# Minibinder edits against a GFA family protein

The target is a GFA family protein from Pseudomonadota.

Target sequence: MAAEITGRCLCGDIRFAVAGPMRSRNHCHCESCRRATSSPFTTWFTVARGDLRWTGTPRLHESSPGVRRGFCPRCGSPLSYQTDRRPDDVDLYAASLDDPAGFEPQYHSHWDERVTWVALADHLPRE

Starting minibinder: GEKSRDEIIAILNALMDEKPDSEEVLQRIAEHVAYIAGVSVETVKEKFSKMSESEIRYILATLKHRFVIEGYTLEELREKARKLLGV

All structures and effects on binding described here were computed, not measured.

## Candidate 1: D17R

D17R decreased predicted affinity relative to the starting design. In binder helix 1, D17 had formed a salt bridge with target R25 and a hydrogen bond to target Q106. Arginine made no lasting contact, and several other binder contacts shifted. Replacing an acid with a positive side chain beside R25 probably removed a useful charge pairing. The starting design remained the current lead.

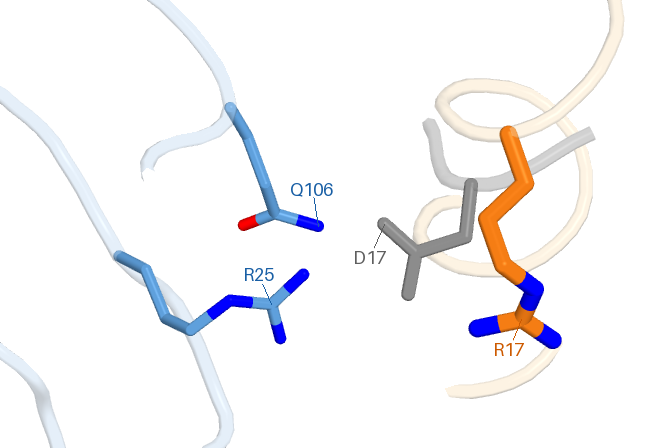
D17R near target R25 and Q106, with the old side chain in gray, the new one in orange and target residues in blue. Here and below, any dashes link polar atoms that lie close in one sampled model; some don't hold up in repeat predictions, and the text doesn't count them.

## Candidate 2: M16L

With M16L, predicted affinity was essentially unchanged. The helix 1 methionine had rested against target Q106 and Y107, whereas the shorter, branched leucine reached only Q106. Contact with Y107 from this position seemed to matter little. The current lead kept M16.

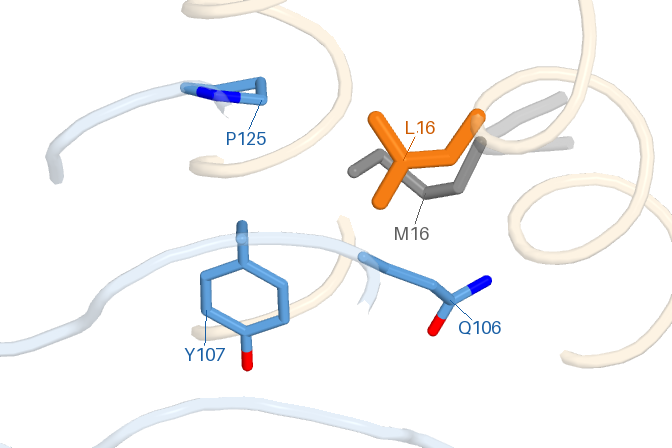
M16L with target Q106, Y107 and P125.

## Candidate 3: H65L

H65L caused a large decrease in predicted affinity. In binder helix 4, H65 had hydrogen-bonded to target Y107 while nestling against Y107, S109 and E127. The leucine variant could not be placed on the target reliably, so its contacts were unknown. Loss of the polar ring was a plausible cause, though an uncertain one. The edit was dropped.

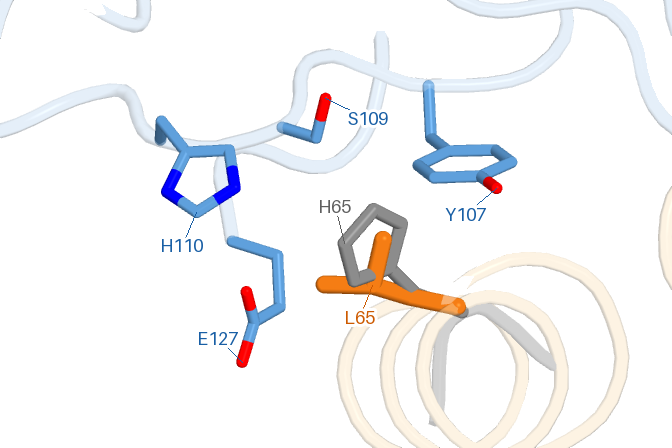
H65L with target Y107, S109, H110 and E127.

## Candidate 4: I69K

Predicted affinity increased with I69K. The helix 4 isoleucine had contributed only a hydrogen bond from its backbone to target R86. Lysine preserved that bond and added one to target N26. Its long, amine-tipped side chain apparently reached a polar partner that a hydrocarbon could not use. This candidate became the current lead.

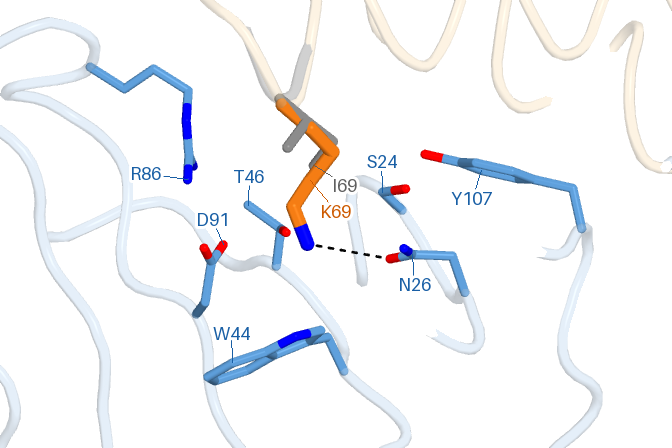
I69K with target residues including N26, R86 and D91.

## Candidate 5: H65I

H65I sharply decreased predicted affinity compared with the current lead. Isoleucine still lay against target Y107 and E127, but the hydrogen bond to Y107 and the contact with S109 were gone. Binder A61 also lost touch with Y107, while binder K69 gained a hydrogen bond to target T46 and came close to the positive R86.

Together with H65L, this suggested that hydrophobic bulk could not substitute for histidine's flat, hydrogen-bonding ring. H65 was retained.

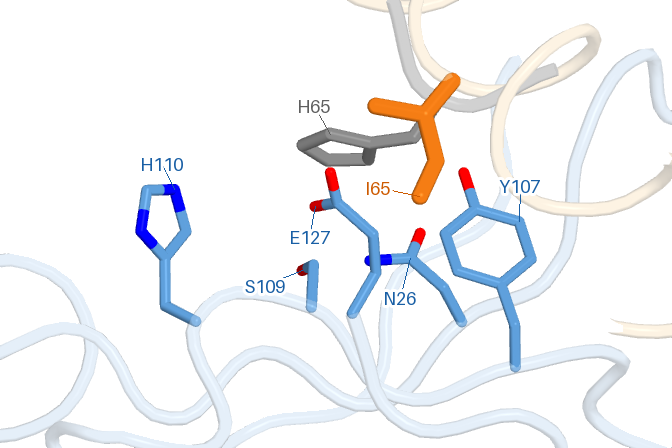
H65I with target residues including Y107, S109 and E127.

## Candidate 6: N13S

The edit N13S lowered predicted affinity. From binder helix 1, asparagine had hydrogen-bonded to target Q106 and the backbone of target M22, and had leaned against R23. With serine, only a bond from the binder's backbone to Q106 was seen. Serine was probably too short to span these partners as the amide had, and the current lead kept N13.

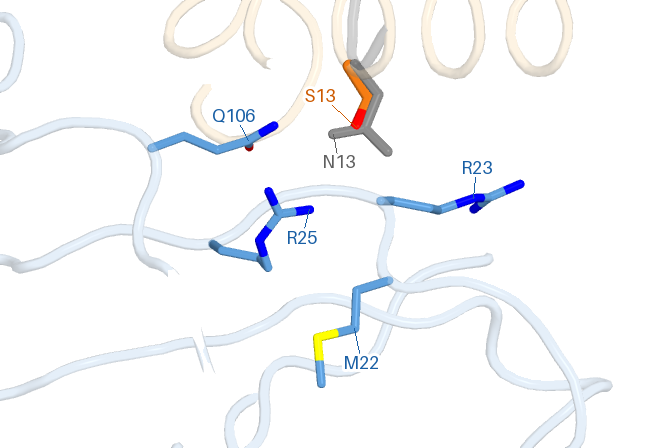
N13S with target M22, R23, R25 and Q106.

## Candidate 7: E76M

E76M left predicted affinity about where it was. The glutamate in binder helix 5 had formed a salt bridge with target R85, and methionine found no consistent partner. Elsewhere, binder K69 settled against target R86. The lost bridge seemed dispensable, as ion pairs exposed to water often are. The edit was not carried forward.

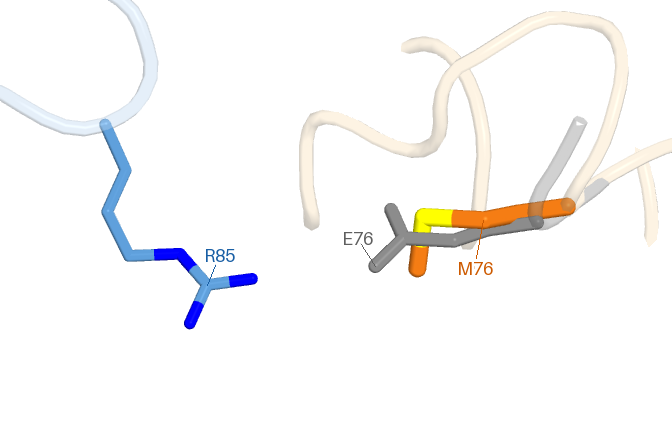
E76M with target R85.

## Candidate 8: Y58L

Y58L increased predicted affinity. The tyrosine in binder helix 4 had lain against target R126, whereas leucine met the neighboring E127. The smaller side chain may have fitted better beside the end of the target chain, but this exchange of contacts did not clearly explain the gain. The current lead now carried I69K+Y58L.

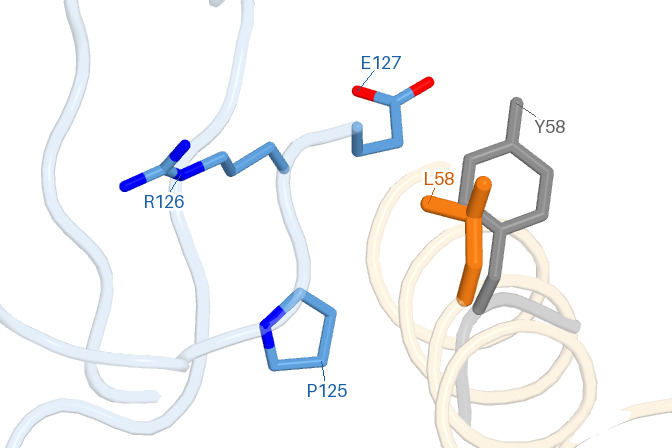
Y58L with target P125, R126 and E127.

## Candidate 9: K69T

A large decrease in predicted affinity followed K69T. In the current lead, binder K69 had hydrogen-bonded to target N26 and also formed a salt bridge with target D91. Threonine lost both, leaving only the bond from its backbone to target R86. Although polar, it probably lacked the reach and charge that suited this site. Lysine stayed.

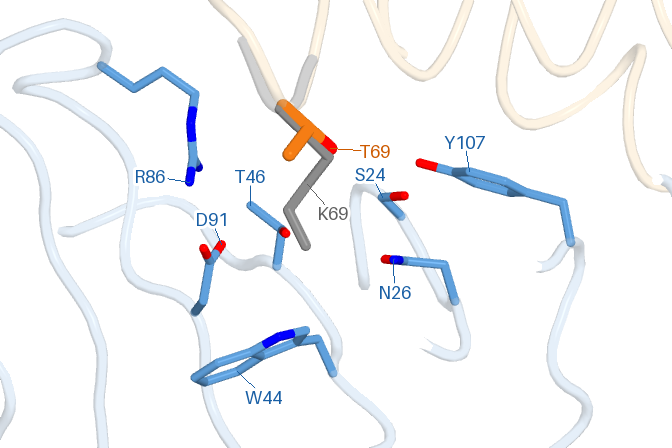
K69T with target residues including N26, R86 and D91.

## Candidate 10: K69E

K69E also decreased predicted affinity steeply. Glutamate kept the backbone bond to target R86, formed a salt bridge with that residue and hydrogen-bonded to target S24 and T46. However, it gave up the bond to N26 and placed a negative charge near D91, which lysine had paired with. Binder K64 also lost contact with target Y107.

The new bonds apparently could not offset the lost partners and the likely repulsion from D91. The current lead was unchanged.

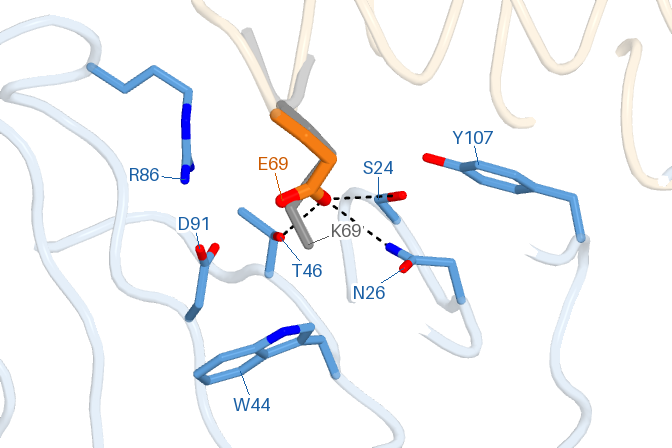
K69E with target residues including S24, N26, T46, R86 and D91.

## Candidate 11: T62L

Predicted affinity fell with T62L. The helix 4 threonine had only grazed target E127, and leucine pressed against it more fully. The added contact did not account for the decrease, although a larger nonpolar group might have crowded the glutamate or shielded it from water. T62 was kept.

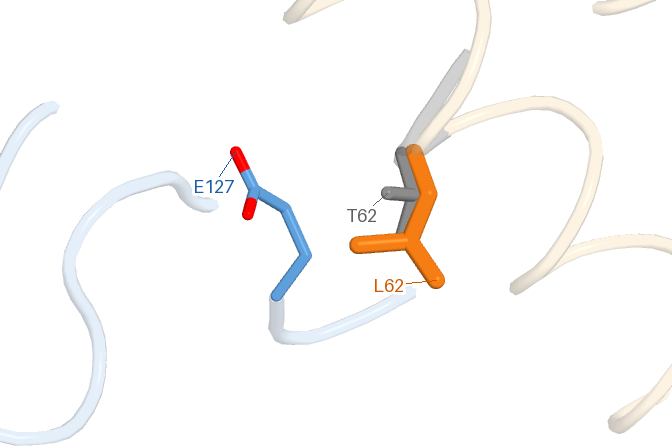
T62L with target E127.

## Candidate 12: G71V

G71V decreased predicted affinity. Glycine, in the binder loop after helix 4, had made only faint contact with target R85 and R86. Valine lay against both, but binder K69 lost its backbone bond to R86 and binder K64 lost contact with target Y107. The branched side chain may have strained the loop or displaced the end of the helix. The current lead retained glycine.

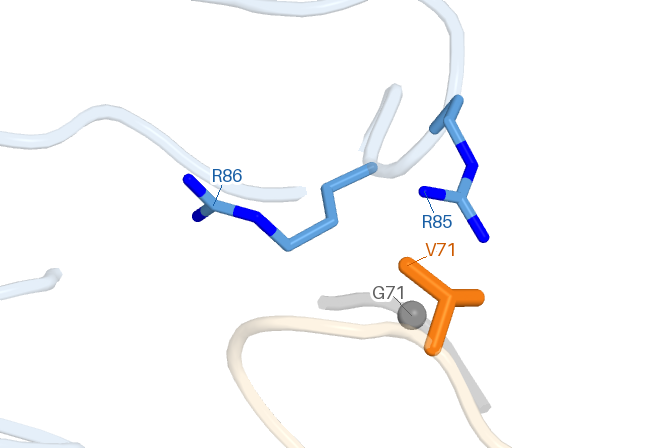
G71V with target R85 and R86.

## Candidate 13: V68M

For V68M, the result was a decrease in predicted affinity. In the current lead, this helix 4 valine had just brushed target R23, S24, R86 and D89. Methionine reached R23, S24 and T46, but binder I9 lost contact with R23, and the backbone bond from binder K69 to R86 disappeared. As with G71V, extra bulk seemed to disturb existing interactions. The edit was discarded.

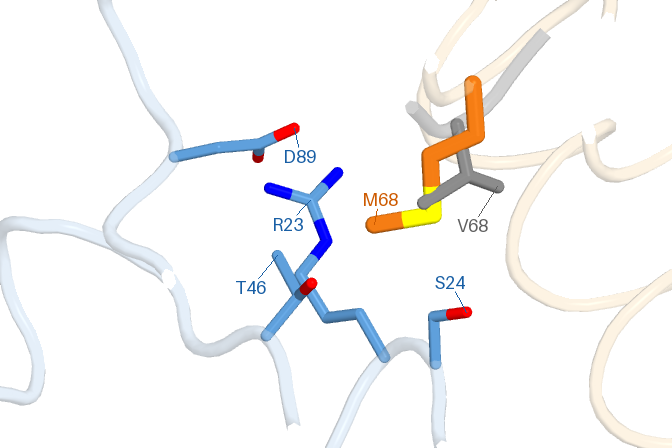
V68M with target R23, S24, T46 and D89.

## Candidate 14: K64F

K64F raised predicted affinity. The helix 4 lysine had hydrogen-bonded to target Q106 and the backbone of target R23, while lying along S24 and Y107. Phenylalanine gave up those bonds and sat against S24, Q106 and Y107.

A rigid aromatic ring may have filled this space better, and it avoided the cost of pulling a charged amine out of water near the target's arginines. The current lead became I69K+Y58L+K64F.

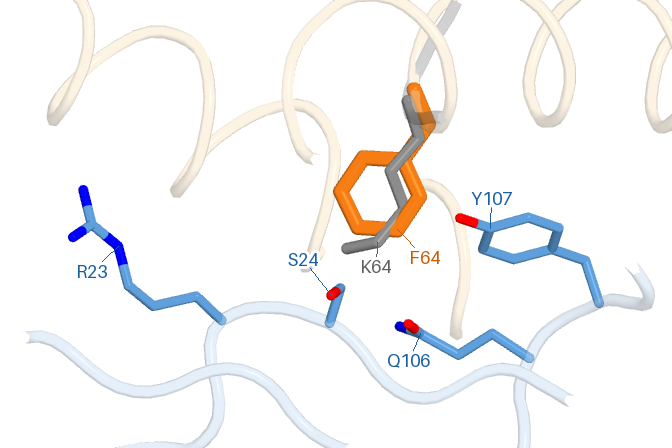
K64F with target R23, S24, Q106 and Y107.

## Candidate 15: K69E

Made this time with F64 present, K69E again produced a large decrease in predicted affinity. Glutamate kept the backbone bond to target R86, formed a salt bridge with it and hydrogen-bonded to S24 and T46, but lost N26 and sat near the acidic D91. Lysine had shown no salt bridge to D91 in the current lead, so losing that bridge could not be the whole explanation. The missing N26 bond and charge repulsion fitted both attempts. K69 was retained.

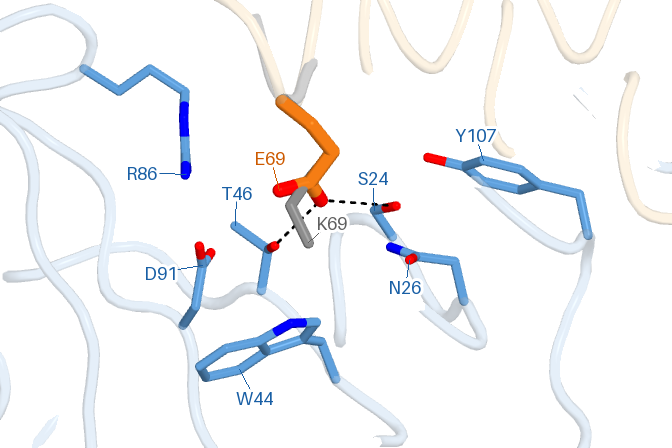
K69E with target residues including S24, N26, T46, R86 and D91.

## Candidate 16: D6A

D6A made no appreciable difference to predicted affinity. The aspartate in binder helix 1 had formed a salt bridge with target R23, which alanine scarcely reached, and binder R5 came near the like-charged target R86. This bridge appeared to contribute little, or alanine's preference for helices may have offset its loss. The current lead kept D6.

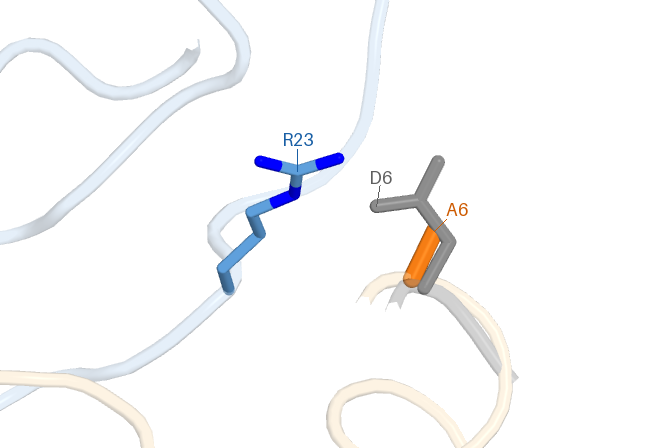
D6A with target R23.

## Candidate 17: D17Q

Predicted affinity decreased with D17Q. Glutamine lost the salt bridge to target R25, which it only skimmed, and the hydrogen bond to target Q106. Binder N13 switched from the backbone of target M22 to that of R23 and lost its own backbone bond to Q106.

Since both a neutral and a positive replacement had lowered predicted affinity, the short acidic side chain seemed to matter, perhaps partly by holding N13 in position. D17 stayed.

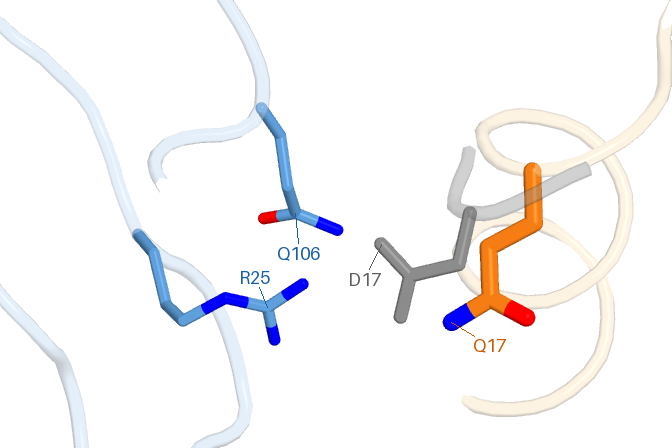
D17Q with target R25 and Q106.

## Candidate 18: K69L

K69L lowered predicted affinity. Leucine preserved the backbone bond to target R86 but could not hydrogen-bond to target N26, much like the original isoleucine. Every residue tried here had kept the backbone bond, so lysine's advantage probably came from its long, positive side chain. The edit was not adopted.

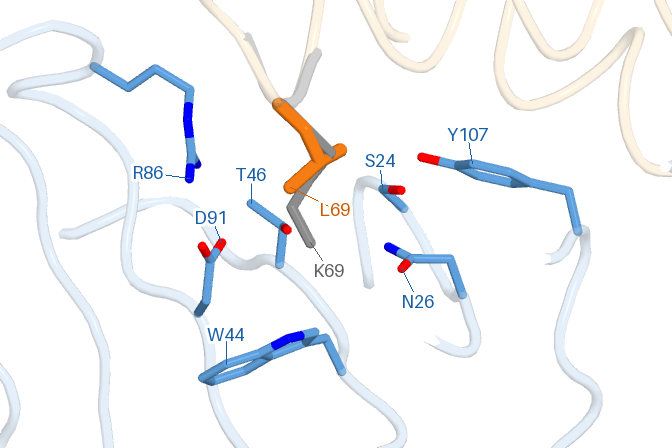
K69L with target residues including N26, R86 and D91.

## What the predictions favor

The best design was candidate 14, carrying I69K+Y58L+K64F. Its predicted affinity was much higher than that of the starting design, and its interface was modelled with confidence.

Final minibinder: GEKSRDEIIAILNALMDEKPDSEEVLQRIAEHVAYIAGVSVETVKEKFSKMSESEIRLILATLFHRFVKEGYTLEELREKARKLLGV

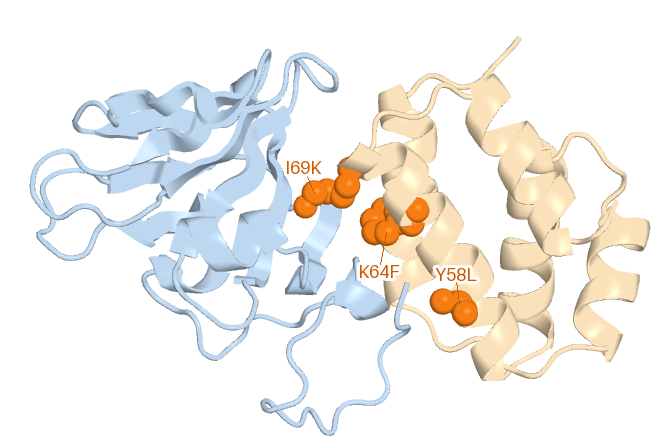
The whole final complex, with the target in pale blue, the binder in pale orange and side chains that differ from the start as orange spheres.

In binder helix 4, the predictions favored histidine at 65, hydrogen-bonding to target Y107, and lysine at 69, reaching target N26 near D91. These positions suffered the largest decreases in predicted affinity. Phenylalanine was preferred over lysine at 64, against target S24, Q106 and Y107, and leucine over tyrosine at 58, beside target E127.

In helix 1, the predictions favored asparagine at 13, linking target M22 and Q106, and aspartate at 17, facing target R25. Binder position 16 tolerated leucine, and the salt bridges from positions 6 and 76 could each be removed with little predicted effect.

The changes to avoid were aliphatic residues at binder position 65, acidic, short or nonpolar residues at 69, a shorter side chain at 13 and loss of the acid at 17. Larger hydrophobic residues at 62, 68 and 71 also decreased predicted affinity despite touching more of the target, so the predictions favored keeping those positions small.